Scientist: The target is the ribosomal silencing factor RsfS from Nitrospinota: MRESLSELQQLVVDAATEKKASNIILLDLRNRTDLTDYFLICSGNSKVQVQAIADNILEKTSGTPYDAVAQEGYQQGNWVILDLGDMIVHIFLQEVRTHFDLERLWGDVPVIAAMSE

The starting antibody Fv, numbered sequentially along its heavy (H:) and light (L:) chains, is: VH: QVQLVQSGAEVKKPGASVKVSCKASGYTFRYGPIHWVRQAPGQGLEWMGYIEHLLGNTNYHQNFKDRVTMTRDTSISTAYMELSRLRSDDTAVYYCARNRGWFLMDAQFQPWGQGTTVTVSS VL: DIVMSQSPSSLSASVGDRVTITCKSSQSLYLEDVDENSLAWYQQKPGKSPKLLIYWASNRASGVPDRFSGSGSGTDFTLTISSLQPEDFATYYCQQFISGITFGQGTKLEIK

Here is the predicted structure of the unmutated complex.
Amino acid sequence: MRESLSELQQLVVDAATEKKASNIILLDLRNRTDLTDYFLICSGNSKVQVQAIADNILEKTSGTPYDAVAQEGYQQGNWVILDLGDMIVHIFLQEVRTHFDLERLWGDVPVIAAMSE
Amino acid sequence: QVQLVQSGAEVKKPGASVKVSCKASGYTFRYGPIHWVRQAPGQGLEWMGYIEHLLGNTNYHQNFKDRVTMTRDTSISTAYMELSRLRSDDTAVYYCARNRGWFLMDAQFQPWGQGTTVTVSS
Amino acid sequence: DIVMSQSPSSLSASVGDRVTITCKSSQSLYLEDVDENSLAWYQQKPGKSPKLLIYWASNRASGVPDRFSGSGSGTDFTLTISSLQPEDFATYYCQQFISGITFGQGTKLEIK
């Protein structure tokens, strides 16, 4: 999967991995919607870790063409969304991800990359 | 400011269909699902269902499942609710509303559209 | 569907009064995974759309005056207006979102 990642994709995956994000999934939405090109979905084990993953992604994208244009859910740390324009990043508290079974909603979307643990 | 602006009032005969539009402004149409809630004259609020904007997935309340269709057009930031086989007891104000948050777990609605009055009379 | 029962159905009060409206659900609204209660309160004035007052049972929505407060847990919830103002005469609804979405029948608050 490494050879097909774009600059944005690699930047975000690396930033999430640095903070030990788990269950990282990168989805290709280009043929399914006009609203964005990619989803990155990952998890943390605590609200503090979810916030730390978000902070690192925001830090690494700040001052680049991929600056975040919006964010939601940071204060609660249950489900943080970072809108980077071409990519929407979803950072879940793992319990919330399991409860809402989000992957079912996007089950037909092509997977570019998947990293367990 | 985020606003939801709905289409104008409709008068319909029993057996017809109505399609109400809900245009989002003040944000990109990529955040949170749009819900539809109706209110008959002098009555309370009745949830009809939602459409999530990204892939167009829907969830309808059982009472409307056979008669309602919810769609969206992302290019103009607009959601639609169509109710078919109208009856006189479908006379109501129909609201669209957005989740307070971006996801289904935050189905606490802000903002709401201004409402669309649909009158069904023979 | 989860049944949401509000009490009273209507009440009359004067400006400056403390008002309490209750909402009871047929099932617990507590979401253990997020440690929150899945309950919201809305205000609706005649001819207007509803306005969110309280989210997650006890949090005031943006722009809502601090005289409005929500409390309760599980199946029993309360909306309190500590000092009633002229603009508070309206109908109030509770709403659950733990399993589907249902609203209470409403409580009409009238000027005495």

Colleague: Every structure and outcome here is a model's prediction, not a measurement.

Scientist: How does the first trial, H:Arg30Ile + H:Gly101Lys, fare?

Colleague: It scores far below the start, which remains the incumbent. In CDR-H1, H:Arg30 forms a salt bridge with target Asp83 and hydrogen bonds to the backbone of target Leu35 and Gly85. H:Gly101, in CDR-H3, only grazes target Glu72. The variant has no reliable pose. Losing arginine's polar contacts or crowding the glycine site could each be responsible.

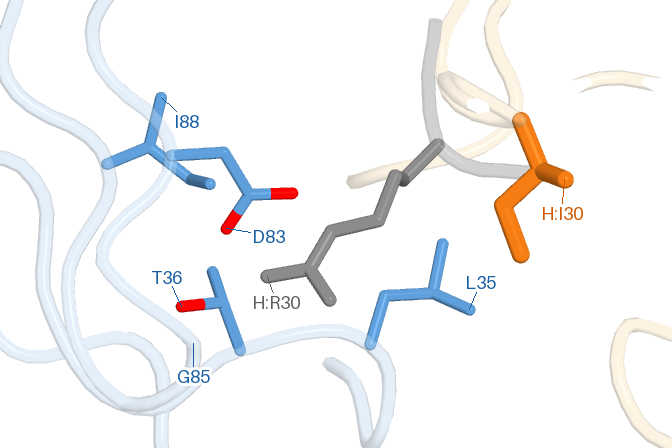
H:Arg30Ile is shown with the old side chain gray, the new one orange, and target residues including Leu35, Asp83 and Gly85 blue. Throughout, dashed lines are the polar contacts of just the one model drawn; a bond that most other predictions lack is treated as absent in the text.

Scientist: What about H:Phe103Gly in CDR-H3?

Colleague: That ranks worse and is dropped. The phenylalanine rests against target Trp79 and Ile81, while the glycine variant cannot be placed with confidence. Removing the whole side chain may uncover this hydrophobic patch or loosen the loop.

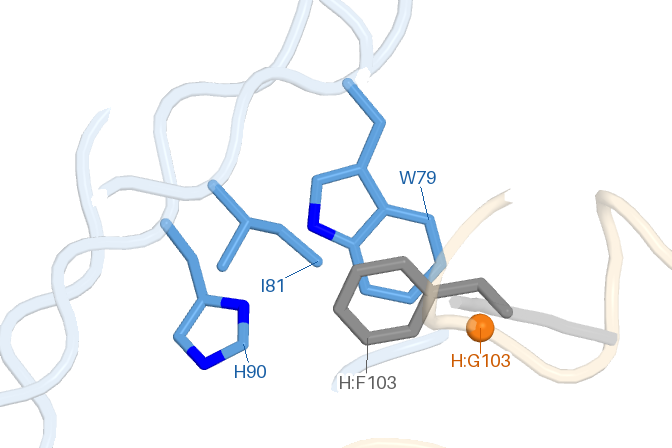
H:Phe103Gly is shown with target Trp79, Ile81 and His90.

Scientist: And L:Ile98Tyr in CDR-L3?

Colleague: It scores above the start and becomes the incumbent. Isoleucine has no consistent target contact, whereas tyrosine lies against target His99 and adds a backbone hydrogen bond with it. H:Tyr50 and H:Leu104 also gain contacts with target Leu105 and Leu102, respectively, although L:Asp33 loses its bond to His99. A flat ring plausibly suits the histidine.

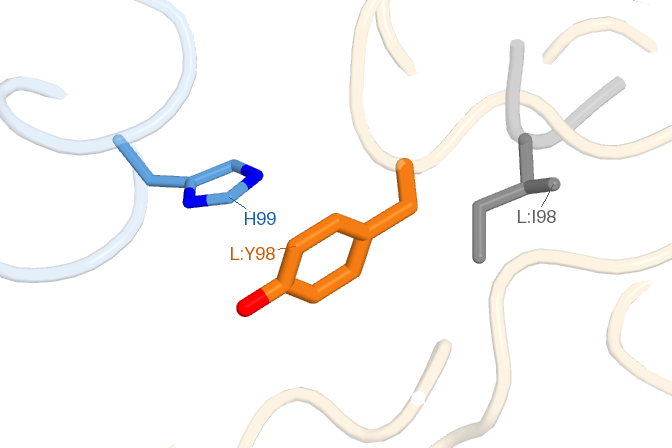
L:Ile98Tyr is shown with target His99.

Scientist: What does L:Tyr98Phe do?

Colleague: The ranking hardly moves, so tyrosine stays. Phenylalanine keeps both the packing and the backbone bond with target His99, suggesting that the hydroxyl is dispensable.

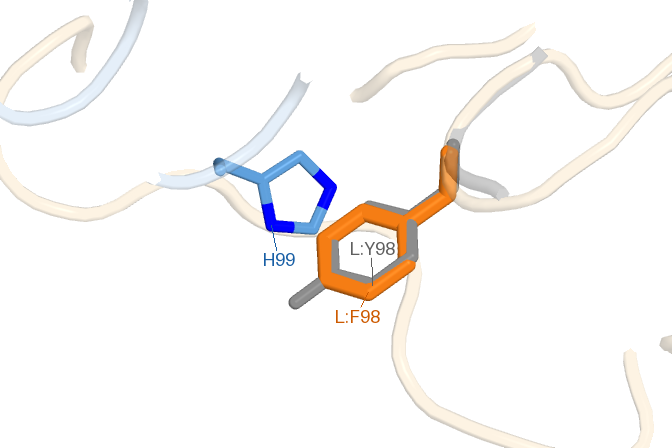
L:Tyr98Phe is shown beside target His99.

Scientist: How does H:Leu54Ile + H:Phe103Ala compare?

Colleague: It ranks far better, and both substitutions carry forward. In CDR-H2, H:Ile54 keeps the backbone bond to target Thr33 and the contact with Phe39, but gives up leucine's packing against Leu29, Thr33 and Leu35. H:Leu55 now reaches target Leu29, and framework H:Thr74 reaches Leu35. H:Ala103 retains only target Trp79 from phenylalanine's broader footprint. The loops may settle more comfortably, but neither substitution can take the credit alone.

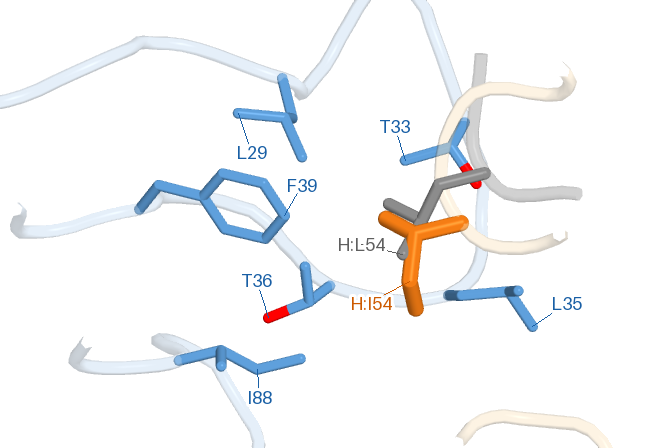
H:Leu54Ile is shown with target residues including Leu29, Thr33, Leu35 and Phe39.

Scientist: What happens with H:Asn57Ser in CDR-H2?

Colleague: It scores about level with the incumbent and is not kept. Serine preserves asparagine's hydrogen bond to the backbone of target Leu105 and also packs against that residue, so a shorter polar side chain seems adequate.

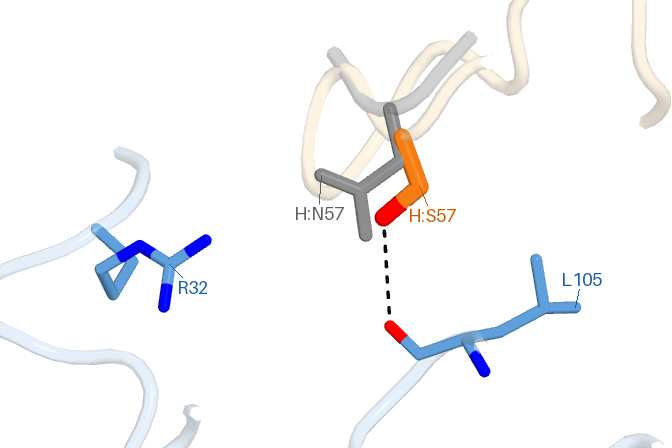
H:Asn57Ser is shown with target Arg32 and Leu105.

Scientist: And H:Met105Trp + L:Asp33Tyr?

Colleague: The pair ranks far worse, so the incumbent stands. In CDR-H3, tryptophan touches the same target residues as methionine: Asn78, Trp79, Val96 and Phe100. In CDR-L1, tyrosine removes a like-charge pairing with target Glu95 but loses aspartate's backbone bond to it. L:Leu31 and L:Glu32 also let go of Glu95, and L:Val34 of target Lys47. Extra bulk at either site may displace CDR-L1.

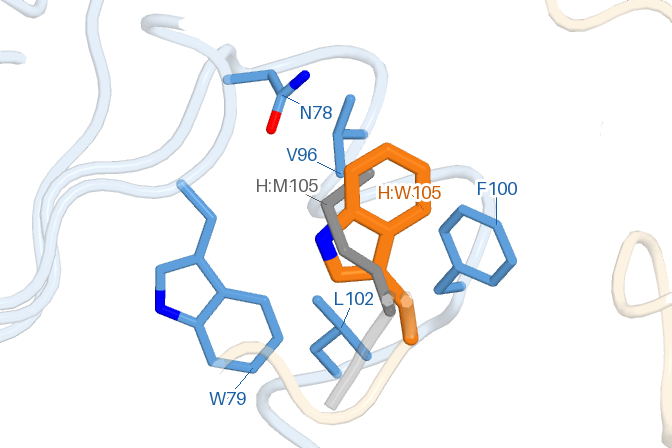
H:Met105Trp is shown with target residues including Asn78, Trp79, Val96 and Phe100.

Scientist: Where does H:His53Ile in CDR-H2 land?

Colleague: It scores above the incumbent and replaces it. Both side chains merely brush target Leu35. Nearby, H:Arg30 trades its bonds to the target backbone for packing against Leu35, and H:Tyr31 gains contact with target Ala70. These shifts do not clearly explain the gain.

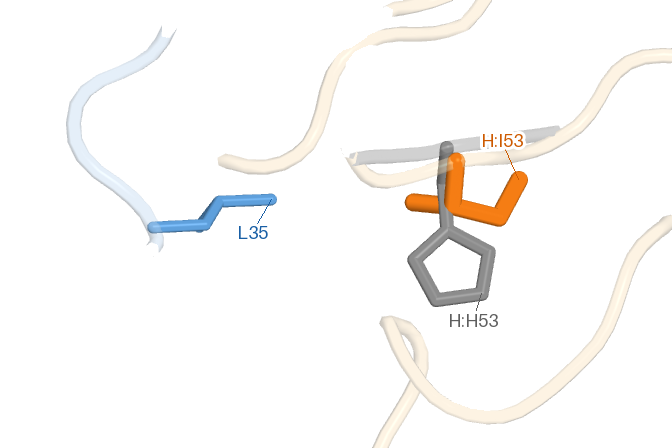
H:His53Ile is shown with target Leu35.

Scientist: What about L:Asp33Gly + L:Val34Phe in CDR-L1?

Colleague: That scores far below the incumbent and is discarded. Glycine keeps the backbone bond to target Glu95 but not the packing. Phenylalanine still touches target Asn78 and adds Val96, yet loses valine's backbone bonds to Lys47 and Glu95. H:Met105 meanwhile loses target Asn78 and Val96, which suggests that the ring intrudes on its space.

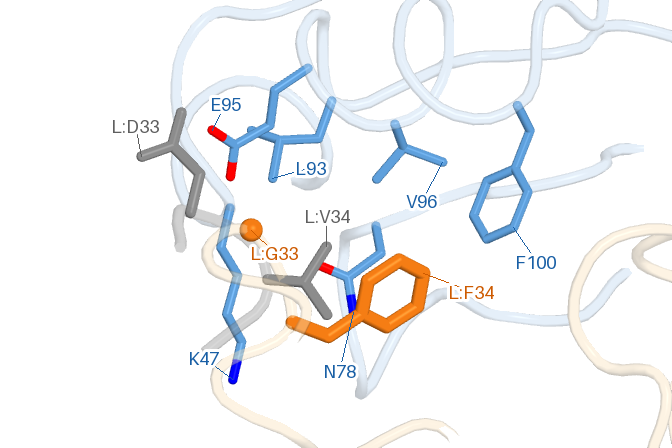
L:Asp33Gly + L:Val34Phe is shown with target residues including Lys47, Asn78, Glu95 and Val96.

Scientist: How does H:Asn57Ala + H:Ala103Ser do?

Colleague: It roughly ties, leaving the incumbent in place. H:Ala57 touches target Leu105 but lacks asparagine's hydrogen bonds to Arg32 and the Leu105 backbone. H:Ser103 meets target Trp79 as alanine does. Both sites appear to accept small residues of differing polarity.

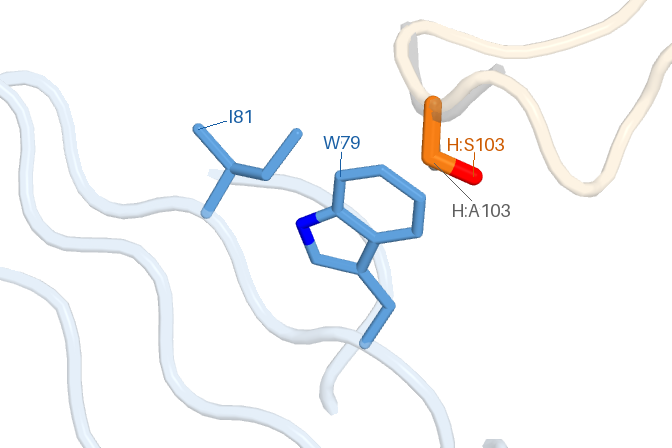
H:Ala103Ser is shown with target Trp79 and Ile81.

Scientist: And L:Asp33Gly alone?

Colleague: It ranks about the same and is not adopted. Its backbone bond to target Glu95 survives, while its packing and its neighbours' contacts with Glu95 disappear. Those contacts may matter little, or relief of charge repulsion may offset their loss. This points to L:Val34Phe as the damaging part of the earlier pair, at least alongside glycine.

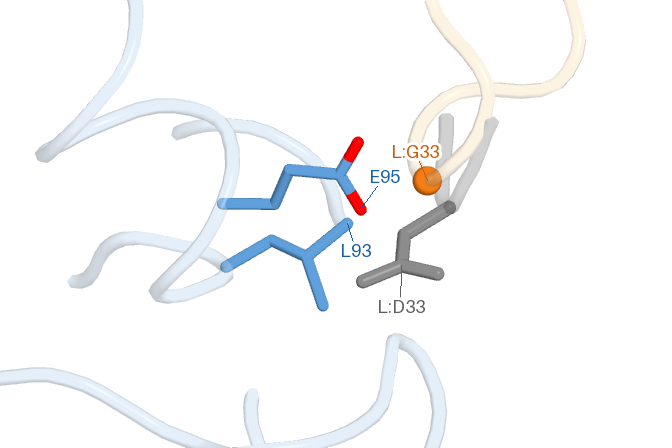
L:Asp33Gly is shown with target Leu93 and Glu95.

Scientist: What comes of H:Tyr31Thr in CDR-H1?

Colleague: The design ranks worse, so tyrosine stays. Tyrosine lies against target Ala70 and Asp83 and hydrogen bonds to the latter, whereas threonine scarcely reaches Glu72 and Asp83. In CDR-H3, H:Trp102 gains target Trp79 but loses Ala70, Gln71 and its backbone bond to Glu72. A hydroxyl on so short a side chain seems a poor replacement.

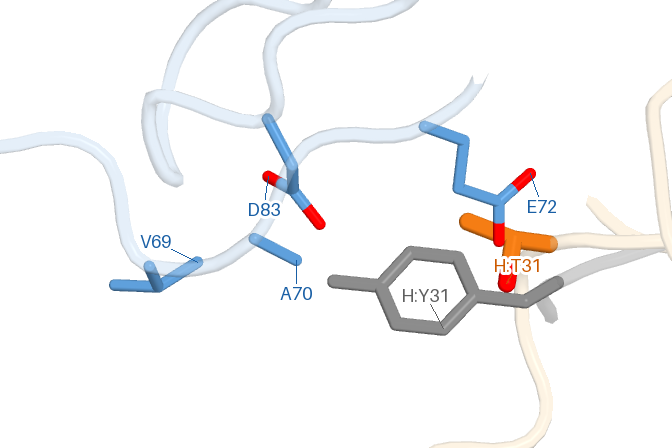
H:Tyr31Thr is shown with target Val69, Ala70, Glu72 and Asp83.

Scientist: And H:Tyr31Ala?

Colleague: It also scores below the incumbent and is set aside. Alanine makes no lasting target contact, and H:Trp102 again loses target Gln71. Both trials suggest that tyrosine's reach matters, though they do not separate its ring from its hydrogen bond.

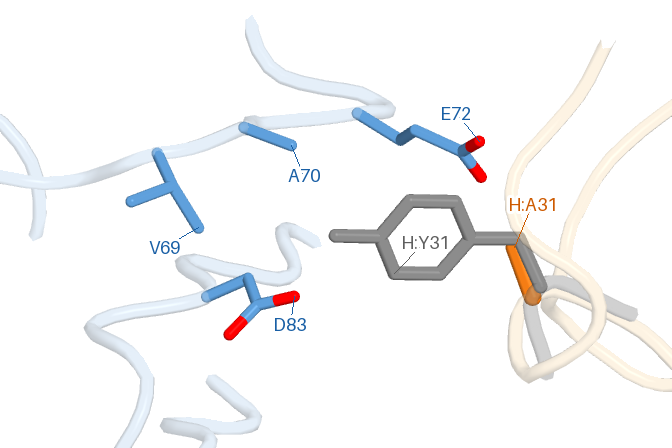
H:Tyr31Ala is shown with target Val69, Ala70, Glu72 and Asp83.

Scientist: How about H:Arg30Lys + H:Ala107Gln?

Colleague: The ranking is essentially unchanged, and neither is kept. Lysine maintains the salt bridge to target Asp83 and the packing against Leu35, adding a bond to the Leu35 backbone. Either positive side chain seems to serve. In CDR-H3, neither H:Ala107 nor its replacement steadily engages the target.

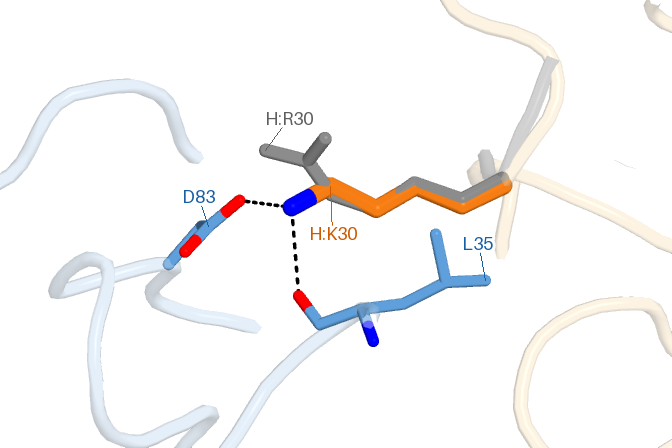
H:Arg30Lys is shown with target Leu35 and Asp83.

Scientist: What does H:Leu55Gln in CDR-H2 do?

Colleague: It ranks far worse, and leucine remains. Leucine nestles against target Leu29, Arg32 and Val109, while the glutamine variant yields no trustworthy pose. A polar amide probably suits this largely hydrophobic surface poorly, since burying it costs hydrogen bonds to water.

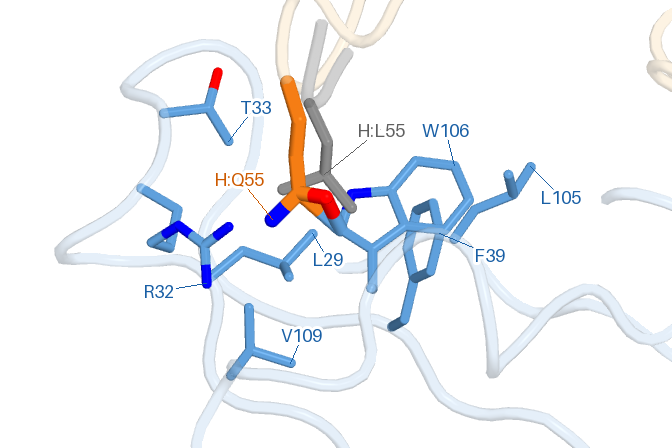
H:Leu55Gln is shown with target residues including Leu29, Arg32 and Val109.

Scientist: And L:Tyr98Val?

Colleague: Valine scores far below tyrosine, which is retained. It only skims target His99 and loses the backbone bond, while CDR-L1 loses contacts with target Glu95. With isoleucine also ranking worse than tyrosine, and phenylalanine level, this position appears to prefer an aromatic ring.

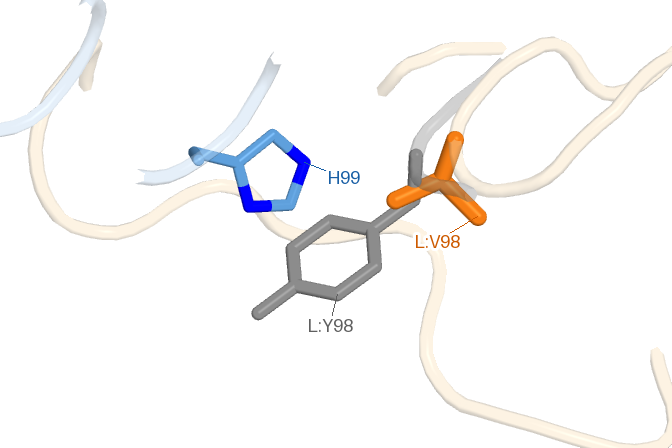
L:Tyr98Val is shown with target His99.

Scientist: Which design ranks best overall?

Colleague: The one carrying H:His53Ile + H:Leu54Ile + H:Phe103Ala + L:Ile98Tyr, which scores far above the start and has a confidently predicted interface. Its sequence is: VH: QVQLVQSGAEVKKPGASVKVSCKASGYTFRYGPIHWVRQAPGQGLEWMGYIEIILGNTNYHQNFKDRVTMTRDTSISTAYMELSRLRSDDTAVYYCARNRGWALMDAQFQPWGQGTTVTVSS VL: DIVMSQSPSSLSASVGDRVTITCKSSQSLYLEDVDENSLAWYQQKPGKSPKLLIYWASNRASGVPDRFSGSGSGTDFTLTISSLQPEDFATYYCQQFYSGITFGQGTKLEIK

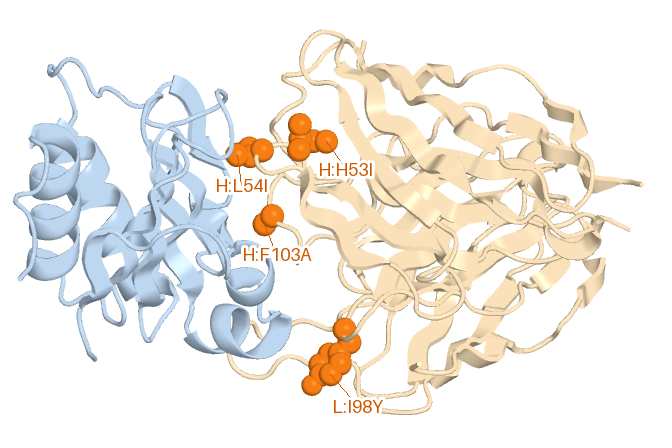
The whole final complex is shown with the target pale blue, the binder pale orange, and side chains that differ from the start as orange spheres.

Scientist: What does this target want from a binder?

Colleague: Around target Asp83, the predictions favor a positive charge at H:30 and tyrosine at H:31. They favor hydrophobic CDR-H2 residues: isoleucine at H:53, and leucine at H:55 against target Leu29 and Val109. H:Ile54 on target Phe39 and H:Ala103 on Trp79 are favored as a pair. Target His99 is best matched by tyrosine or phenylalanine at L:98.

H:Trp102 covers target Ala70 to Glu72 and Ile81, though no trial varies it. H:Met105 spans target Asn78, Trp79, Val96 and Phe100, with the compact L:Val34 alongside. There appears to be some latitude at H:57, H:107 and L:33.

For predicted binding, avoid shortening H:Tyr31, making H:55 polar, or placing a beta-branched residue at L:98. Be wary of glycine at H:103, added bulk where H:Met105 and CDR-L1 meet the target, and the H:Arg30Ile + H:Gly101Lys combination.